The target was a protein from Thermococcus that contains a type IV Mrr restriction endonuclease domain, and the sequence used may represent only one domain of it. The binding site was mostly helical, with contributions from loops and a short stretch of strand, and it combined aromatic and aliphatic side chains with several lysines and arginines. All structures and effects described here were computed, with each outcome decided by a prediction and none by experiment.

Target sequence: MEVLEIKVKSLLKEAEELCALHGFRAVREFRSKDGSRIDLVILKEDGKVLAVEFENSYKWIKQRILYNAVKAKRAGFNRLVIVYPFNNDPLSRSWVEEYVKDELGVELILVKPDGFLSTLKESLKVKDQ

Starting sequence of the 67-residue minibinder: SEEELAAELNRLFRELQELNRQDMEMEAADEAGGEPALSPVFSPEEQELAERILRVAFKIIKAIAQQ

Computed backbone of the complex, before any changes:
């Protein structure tokens, strides 16, 4: 009961609006050349800026995050935001975050849904307006 | 190759997602029969897939890191 689903549609709309306002392009369900799919990517002209994945379940969370990081890296992204609704920090003191950063060069940013918009603003280096 | 490893990783995750979906369907049927469904114990098949996913993920990450 208290494991709440992420309200992904609302978060996606907020991300798209933020991106449009600041000259970024948000693409839902981005398809990579290897047939994999990323929930949301943020682009700016010729650059790949940020990948975003929404994880509604704690089940196999470390494996899911590893997979998400590989997808992001192969698609040309070096920063990945994971949005999660559950109470436990999926990577608290785990080896996964350091391993992914050291071996793939992918920075993992874990955030609750209510912190997603502020995290995007910080990650895209946009100022409050 | 990296491409073959990526394809294998994608396939393994699709299989794990299907098993998770089947578990949810079985849990719904069990709930109708009266038994609480959420268990911390994963099936042997799920555990094997999760371990194989880790091994393939380590291989592809190593391949990427060596570029």
């Amino acid at each position: 009961m208290e494991v709440l689903e992420i309200k992904v549609k609302s978060l996606l709309k907020e991300a798209e609006e933020l991106c449009a306002l600041h000259g970024f392009r948000a693409v839902r369900e981005f398809r990579s050349k290897d047939g994999s799919r990323i929930d949301l990517v943020i682009l700016k002209e010729d650059g790949k800026v940020l990948a975003v994945e929404f994880e509604n379940s704690y089940k196999w969370i470390k494996q899911r995050i590893l997979y998400n990081a590989v997808k992001a890296k192969r698609a040309g992204f070096n920063r990945l935001v994971i949005v999660y609704p559950f109470n436990n920090d999926p990577l608290s003191r785990s080896w996964v975050e350091e391993y992914v950063k050291d071996e793939l060069g992918v920075e993992l940013i874990l955030v609750k849904p209510d912190g997603f918009l502020s995290t995007l603003k910080e990650s895209l280096k946009v100022k409050d307006q | 190759s990296e491409e073959e490893l990526a394809a294998e990783l994608n396939r393994l995750f699709r299989e794990l997602q299907e098993l998770n979906r089947q578990d949810m369907e079985m849990e719904a049927a069990d709930e109708a029969g009266g038994e609480p469904a959420l268990s911390p114990v994963f099936s042997p098949e799920e555990q094997e897939l999760a371990e194989r996913i880790l091994r393939v993920a380590f291989k592809i990450i190593k391949a990427i890191a060596q570029q």

The binder met the site with two helices and the loop between them. Helix 1 ran from target R74 past Y67 and R64 to W60 and K59, while helix 2 led from that last pair past target Q63 to a largely hydrophobic patch around V70, W95, Y99 and L104. Each round mutated the running best, which was initially the starting design. Mutations always refer to binder positions.

Round 1 introduced N10D and I64V, and the variant was predicted to underperform the running best by a wide margin. In helix 1, N10 had hydrogen-bonded to the backbone of target D34 and to target Y67, against which it also packed. In helix 2, I64 had rested on target K73 and L104. The variant could not be placed on the target with confidence. Aspartate lacks the amide donor of asparagine and valine is shorter than isoleucine, so either change could have been responsible.

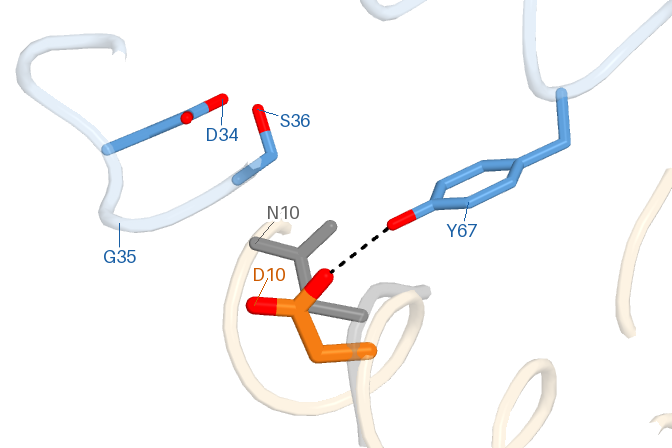
Close-up of N10D near target D34, G35, S36 and Y67, with the old side chain in gray, the new one in orange and target residues in blue. Only one of the repeated predictions is pictured each time, with dashes for its possible hydrogen bonds; the text follows the consensus of the predictions, so the two can differ.

With F42L and A50L in round 2, the modelled complex seemed far more loosely bound. F42, in the binder loop, had lain against target K59 and W60, and A50, in helix 2, against target W60 and Q63. No reliable binding mode emerged. The pair removed an aromatic ring on one side of the tryptophan and added bulk on another, possibly spoiling the fit around it.

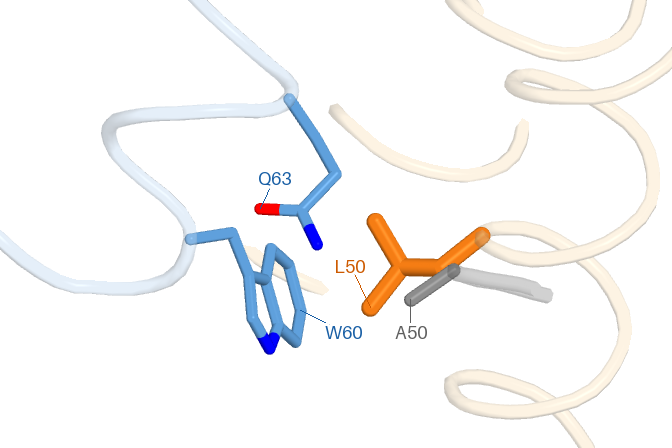
Close-up of A50L with target W60 and Q63.

Round 3 evaluated L16F with I61A, which gave a much looser predicted binder than the running best. L16 in helix 1 had contacted target W60, and I61 in helix 2 had sat among target V70, Y99, E103 and L104. The variant's position on the target was uncertain. Alanine would leave much of that hydrophobic recess empty, although crowding by the new phenylalanine could also have contributed.

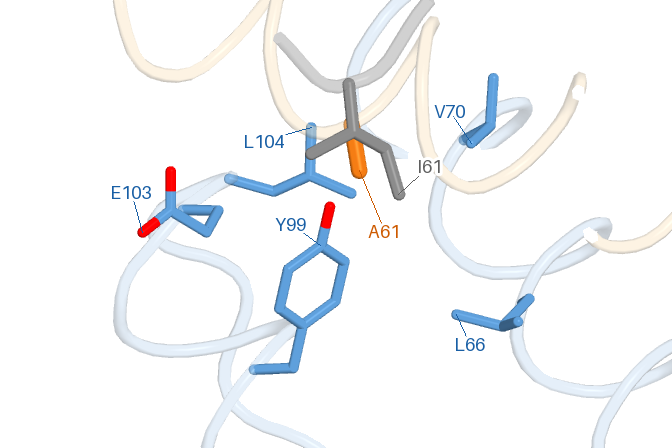
Close-up of I61A, overlaid on the earlier design's pose, with target L66, V70, Y99, E103 and L104.

With E3R applied in round 4, predicted binding was greatly reduced. Near the start of helix 1, both the glutamate and the arginine only grazed target R74, so direct contacts did not explain the size of the loss. One possible cause was electrostatic, since a positive charge had replaced a negative one beside a target arginine.

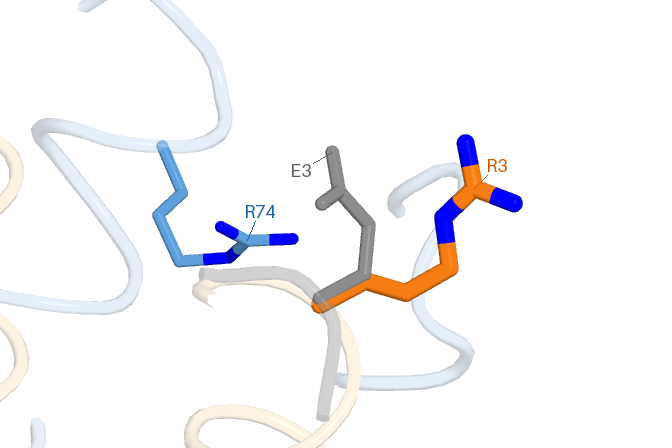
Close-up of E3R with target R74.

The round 5 mutation, I61K, was computed to fall far below the running best. The isoleucine's packing against target V70, Y99, E103 and L104 gave way to a complex with no dependable arrangement. Because this change was made alone, it showed the sensitivity of position 61 directly. Burying a charge among mostly nonpolar side chains is costly, and target E103 apparently did not compensate.

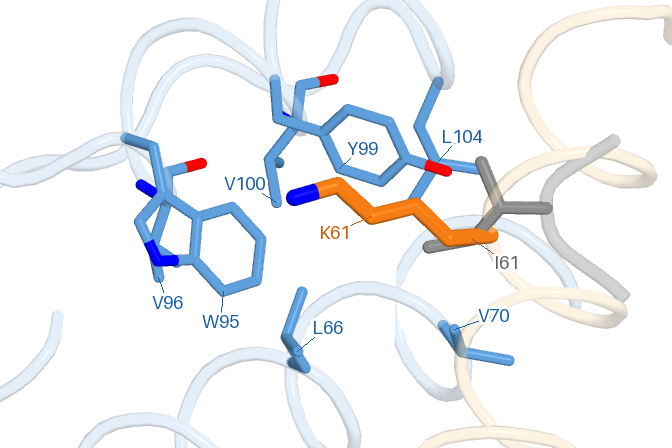
Close-up of I61K, overlaid on the earlier design's pose, with target residues including L66, V70, Y99 and L104.

With N10S and A65I in round 6, the complex appeared much looser in the prediction. N10 had linked target Y67 and the D34 backbone, whereas A65, near the end of helix 2, had only brushed target E103. The variant did not dock convincingly. Serine may have been too short to preserve the hydrogen bonds of asparagine, but a penalty from the larger residue at position 65 could not be excluded.

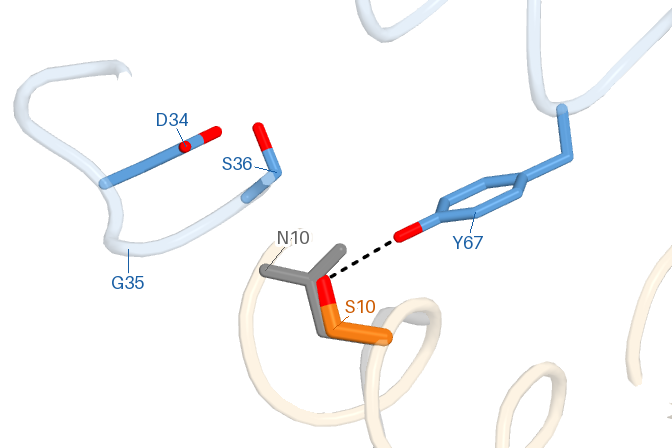
Close-up of N10S with target D34, G35, S36 and Y67.

Round 7 examined E46D with I64L, and the resulting binder was expected to be far looser than the running best. E46 in helix 2 had formed a salt bridge with target K59 and leaned on W60, while I64 had contacted target K73 and L104. No trustworthy complex was obtained. Both mutations were conservative, one shortening an acid and the other moving a branch point, which suggested that at least one position depended on precise geometry.

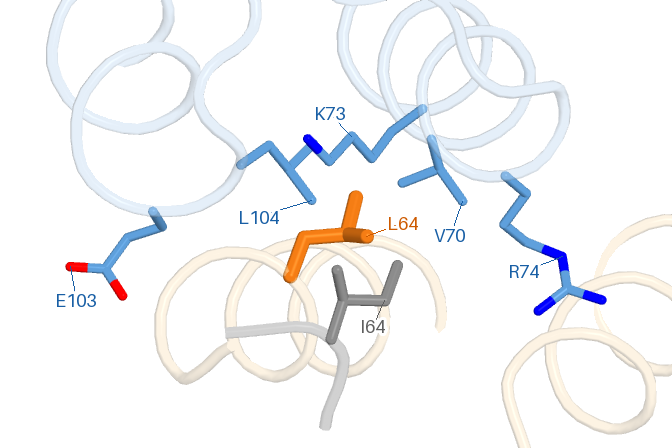
Close-up of I64L, overlaid on the earlier design's pose, with target V70, K73, R74, E103 and L104.

With L16E applied in round 8, modelled binding was enhanced. The leucine had packed against target W60, and the glutamate kept that contact while adding a salt bridge to target R64. Binder N20 shifted its packing from target K59 to W60, which binder L49 now also contacted. Glutamate probably suited this position because its methylene groups could cover the ring while its carboxylate reached the arginine. This variant became the running best.

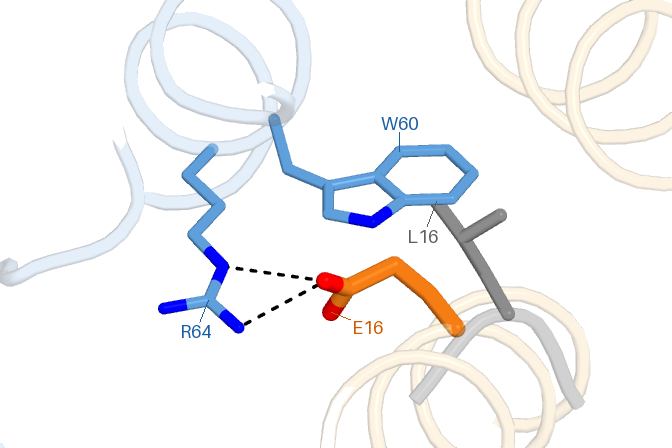
Close-up of L16E with target W60 and R64.

In round 9, N20D with I61F was predicted to underperform the running best. D20 in helix 1 retained the asparagine's contact with target W60 and gained a salt bridge to R64. F61 kept the partners of the isoleucine and also reached target L66 and V100. Elsewhere, binder I64 gained packing on target K73, and binder A50 lost it on W60. The added contacts did not account for the decline, though the larger ring may have altered how helix 2 was seated.

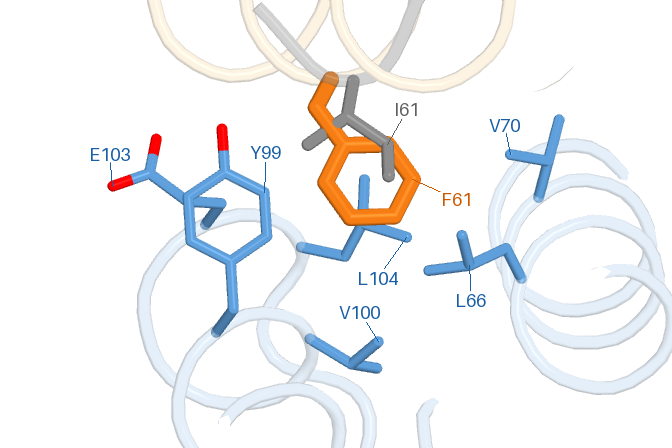
Close-up of I61F with target L66, V70, Y99, V100, E103 and L104.

With E46L in round 10, the computed complex seemed far more loosely bound. The glutamate had paired with target K59 and packed against W60, and the leucine variant found no well-supported placement. Leucine offers a nonpolar surface but cannot form a salt bridge. Together with the loss in the round containing E46D, this suggested that both the charge and the reach of glutamate were useful here.

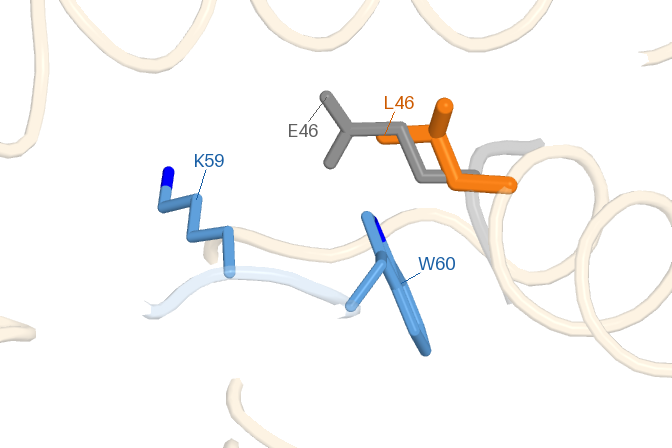
Close-up of E46L with target K59 and W60.

Round 11 evaluated P40L with F58K, giving a binder predicted to be about as tight as the running best. In the loop, leucine contacted target Y58 as proline had. In helix 2, lysine lay against target W95 and Y99 in place of phenylalanine, presumably through its long aliphatic stem. Binder L54 gained contact with target W95, while binder A50 lost contact with W60. Position 58 thus appeared not to require a ring, but the pair was not carried forward.

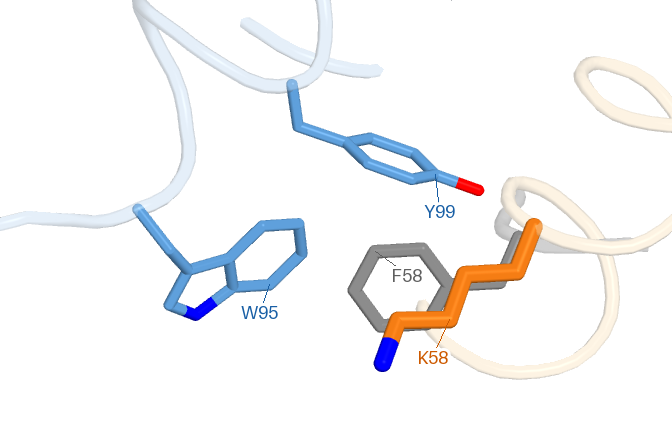
Close-up of F58K with target W95 and Y99.

With N10T and E16Q applied in round 12, binding was expected to be reduced. T10 only skimmed target Y67, giving up the asparagine's hydrogen bonds to that residue and to the D34 backbone. Q16 still packed on target W60, but the salt bridge to R64 was replaced by a hydrogen bond and packing. Binder N20 also lost its contact with target W60. Each mutation removed a polar interaction, and their contributions could not be separated.

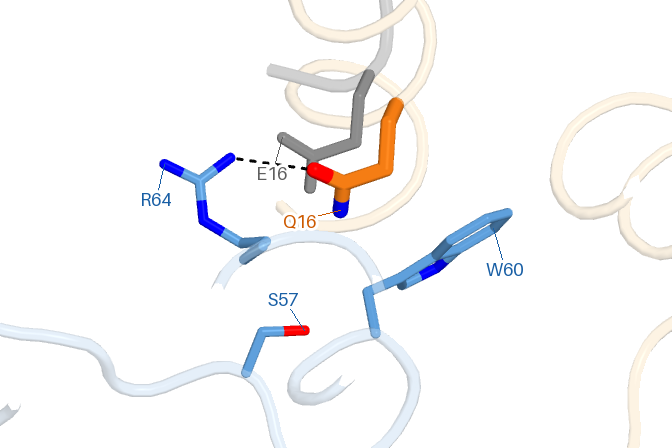
Close-up of E16Q with target S57, W60 and R64.

The round 13 pair, E3P and F13K, fell far short of the running best in the prediction. E3 had been in marginal contact with target R74, while F13, in the middle of helix 1, had covered target Q63, R64 and Y67. The variant's binding mode was left unresolved. Lysine would put a positive charge next to target R64, and proline would remove an acid near R74, so both were plausible liabilities.

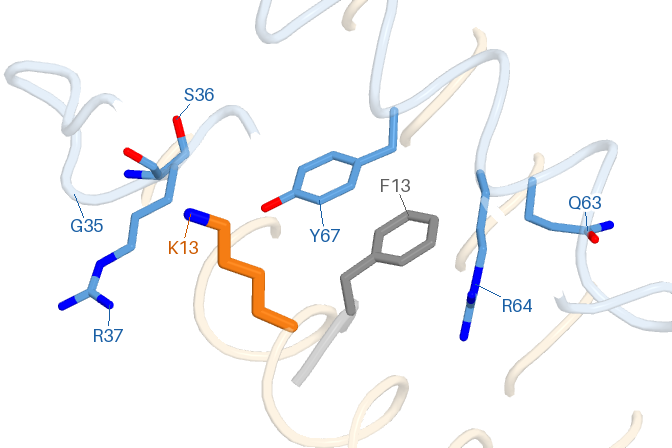
Close-up of F13K, overlaid on the earlier design's pose, with target residues including R37, Q63, R64 and Y67.

With E2R and N20M in round 14, the modelled complex seemed more loosely bound. At the start of helix 1, E2 had packed against target R74 and formed a salt bridge with it, whereas R2 made only glancing contact. M20 exchanged the asparagine's packing on target W60 for contacts with S57 and R64. The charge reversal echoed E3R and was a likely contributor, although the methionine may have shared the cost.

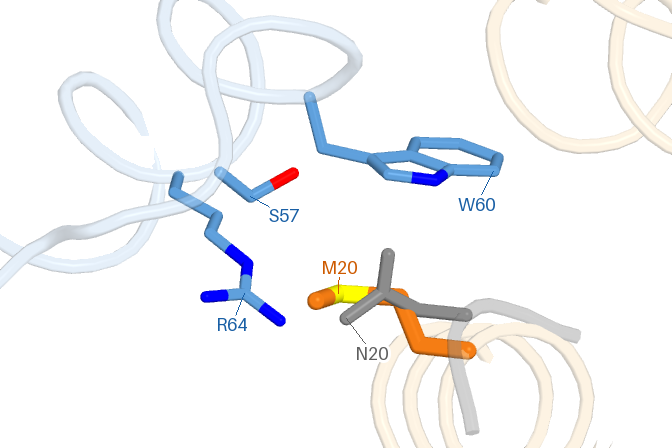
Close-up of N20M with target S57, W60 and R64.

Round 15 tested V41E, and the resulting binder was computed to be about as tight as the running best. Both residues at this loop position made a backbone hydrogen bond to target K59, an interaction that need not depend on the side chain. The glutamate added no salt bridge, and binder A50 lost its contact with target W60. The running best was retained.

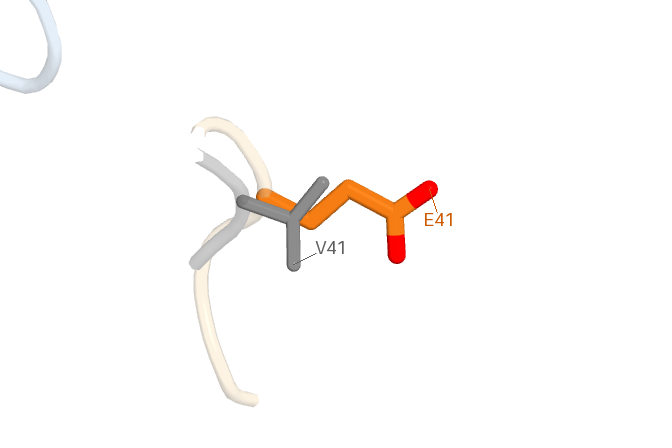
Close-up of V41E, with no target residue near enough to be drawn.

With E3W and N10L applied in round 16, predicted binding was sharply reduced. E3 had sat at the fringe of target R74, and N10 had been hydrogen-bonded to target Y67 and the D34 backbone. No credible arrangement was found for the variant. The side chain of leucine is similar in size to that of asparagine but cannot make those bonds, and the simultaneous loss of the acid at position 3 may also have mattered.

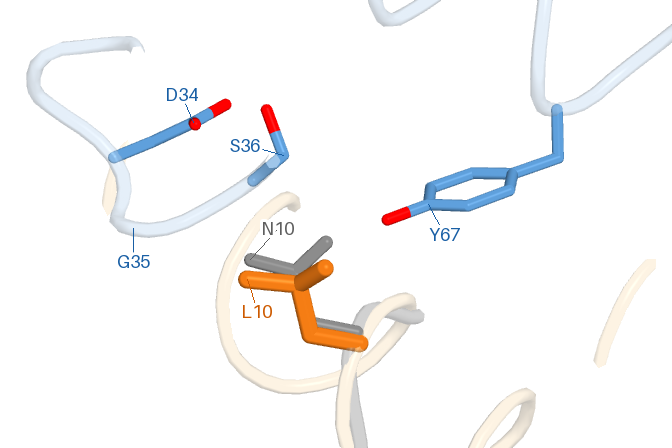
Close-up of N10L with target D34, G35, S36 and Y67.

In round 17, S39N was predicted to roughly match the running best. The serine in the binder loop had lightly touched target K59, and the asparagine was just as loosely associated with target Y58. This peripheral position seemed to contribute little with either polar side chain, and the mutation was not kept.

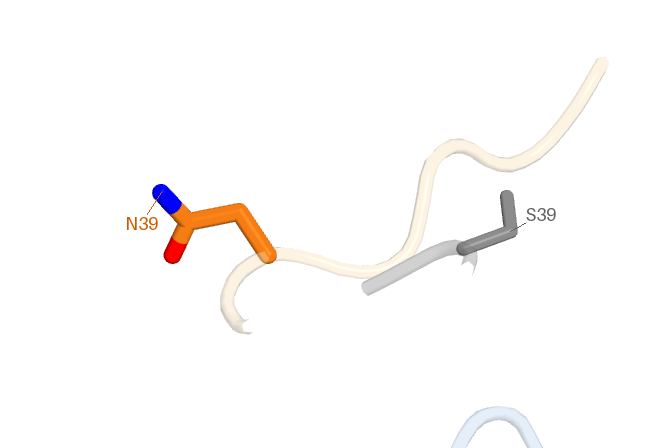
Close-up of S39N, with the old binder overlaid on the new pose and no target residue near enough to be drawn.

With F13M and N20D in round 18, the predicted complex seemed more tightly bound. M13 preserved the phenylalanine's packing on target R64 and Y67 but no longer reached Q63. D20 stayed against target W60 and added a hydrogen bond to S57 and a salt bridge to R64. Binder I64 gained contact with target K73, while binder M24 and A50 lost contact with target M1 and W60, respectively.

The second acid beside target R64 was a plausible source of the gain, and the flexible methionine may have helped to accommodate it. Neither mutation was tested alone, however, and N20D had been part of a weaker variant in round 9. Both were carried into the new running best.

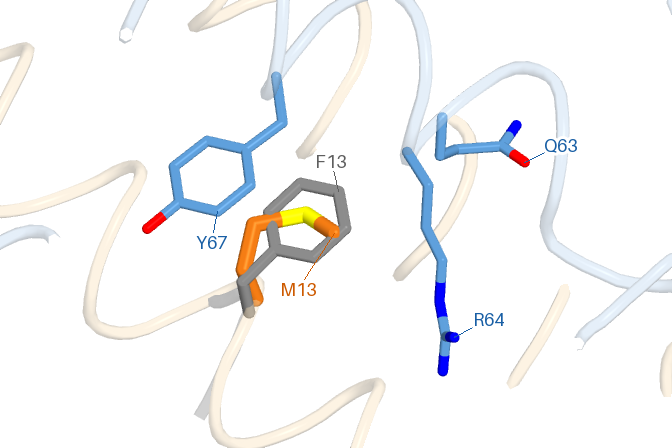
Close-up of F13M with target Q63, R64 and Y67.

Round 19 evaluated L49V with I61F, which yielded a far looser predicted binder than the running best. V49 in helix 2 still contacted target W60, as the leucine had. F61 kept target V70, Y99 and L104 as partners, gaining L66 and losing E103. Binder D23 gained packing on target K59, but a salt bridge that binder E3 had by then formed with target R74 disappeared. Both variants containing I61F had now lost ground, consistent with the ring being too bulky, although it was never tested alone and valine is also less favorable in a helix than leucine.

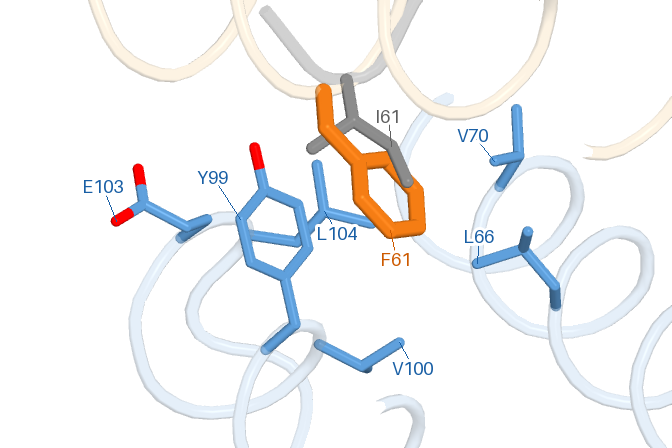
Close-up of I61F with target L66, V70, Y99, V100, E103 and L104.

The best design overall was that of round 18, which carried F13M, L16E and N20D. It had a confidently modelled interface and was predicted to bind far better than the starting design.

Final sequence: SEEELAAELNRLMREEQELDRQDMEMEAADEAGGEPALSPVFSPEEQELAERILRVAFKIIKAIAQQ

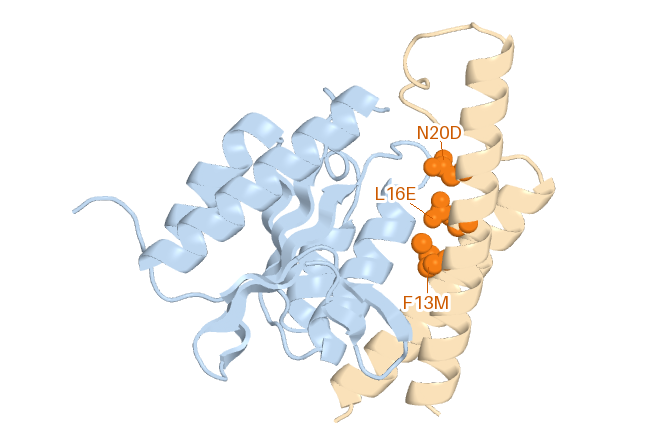
The whole final complex, with the target in pale blue, the binder in pale orange and the side chains that differ from the start as orange spheres.

Taken together, the predictions favored a binder that met the target's basic residues with acids. Binder E16 and D20 paired with target R64, D23 and E46 with target K59, and E2 and E3 with target R74. Single mutations supported glutamate at positions 3, 16 and 46 most directly. Asparagine was favored at position 10, where it linked target Y67 to the D34 backbone, although every replacement there was accompanied by a second mutation.

The favored design also surrounded target W60 with binder F42, L49 and the side chains of E16, D20 and E46. It covered target Y67 with nonpolar L9 and M13, and set I60, I61 and I64 along the surface formed by target V70, Y99 and L104. Position 61 appeared to need a medium-sized aliphatic residue, whereas position 58 and loop positions 39 to 41 tolerated the changes tried. The predictions argued against positive charges near target R74 or R64, a charge or a marked size change at position 61, and the loss of the acid facing target K59 from position 46.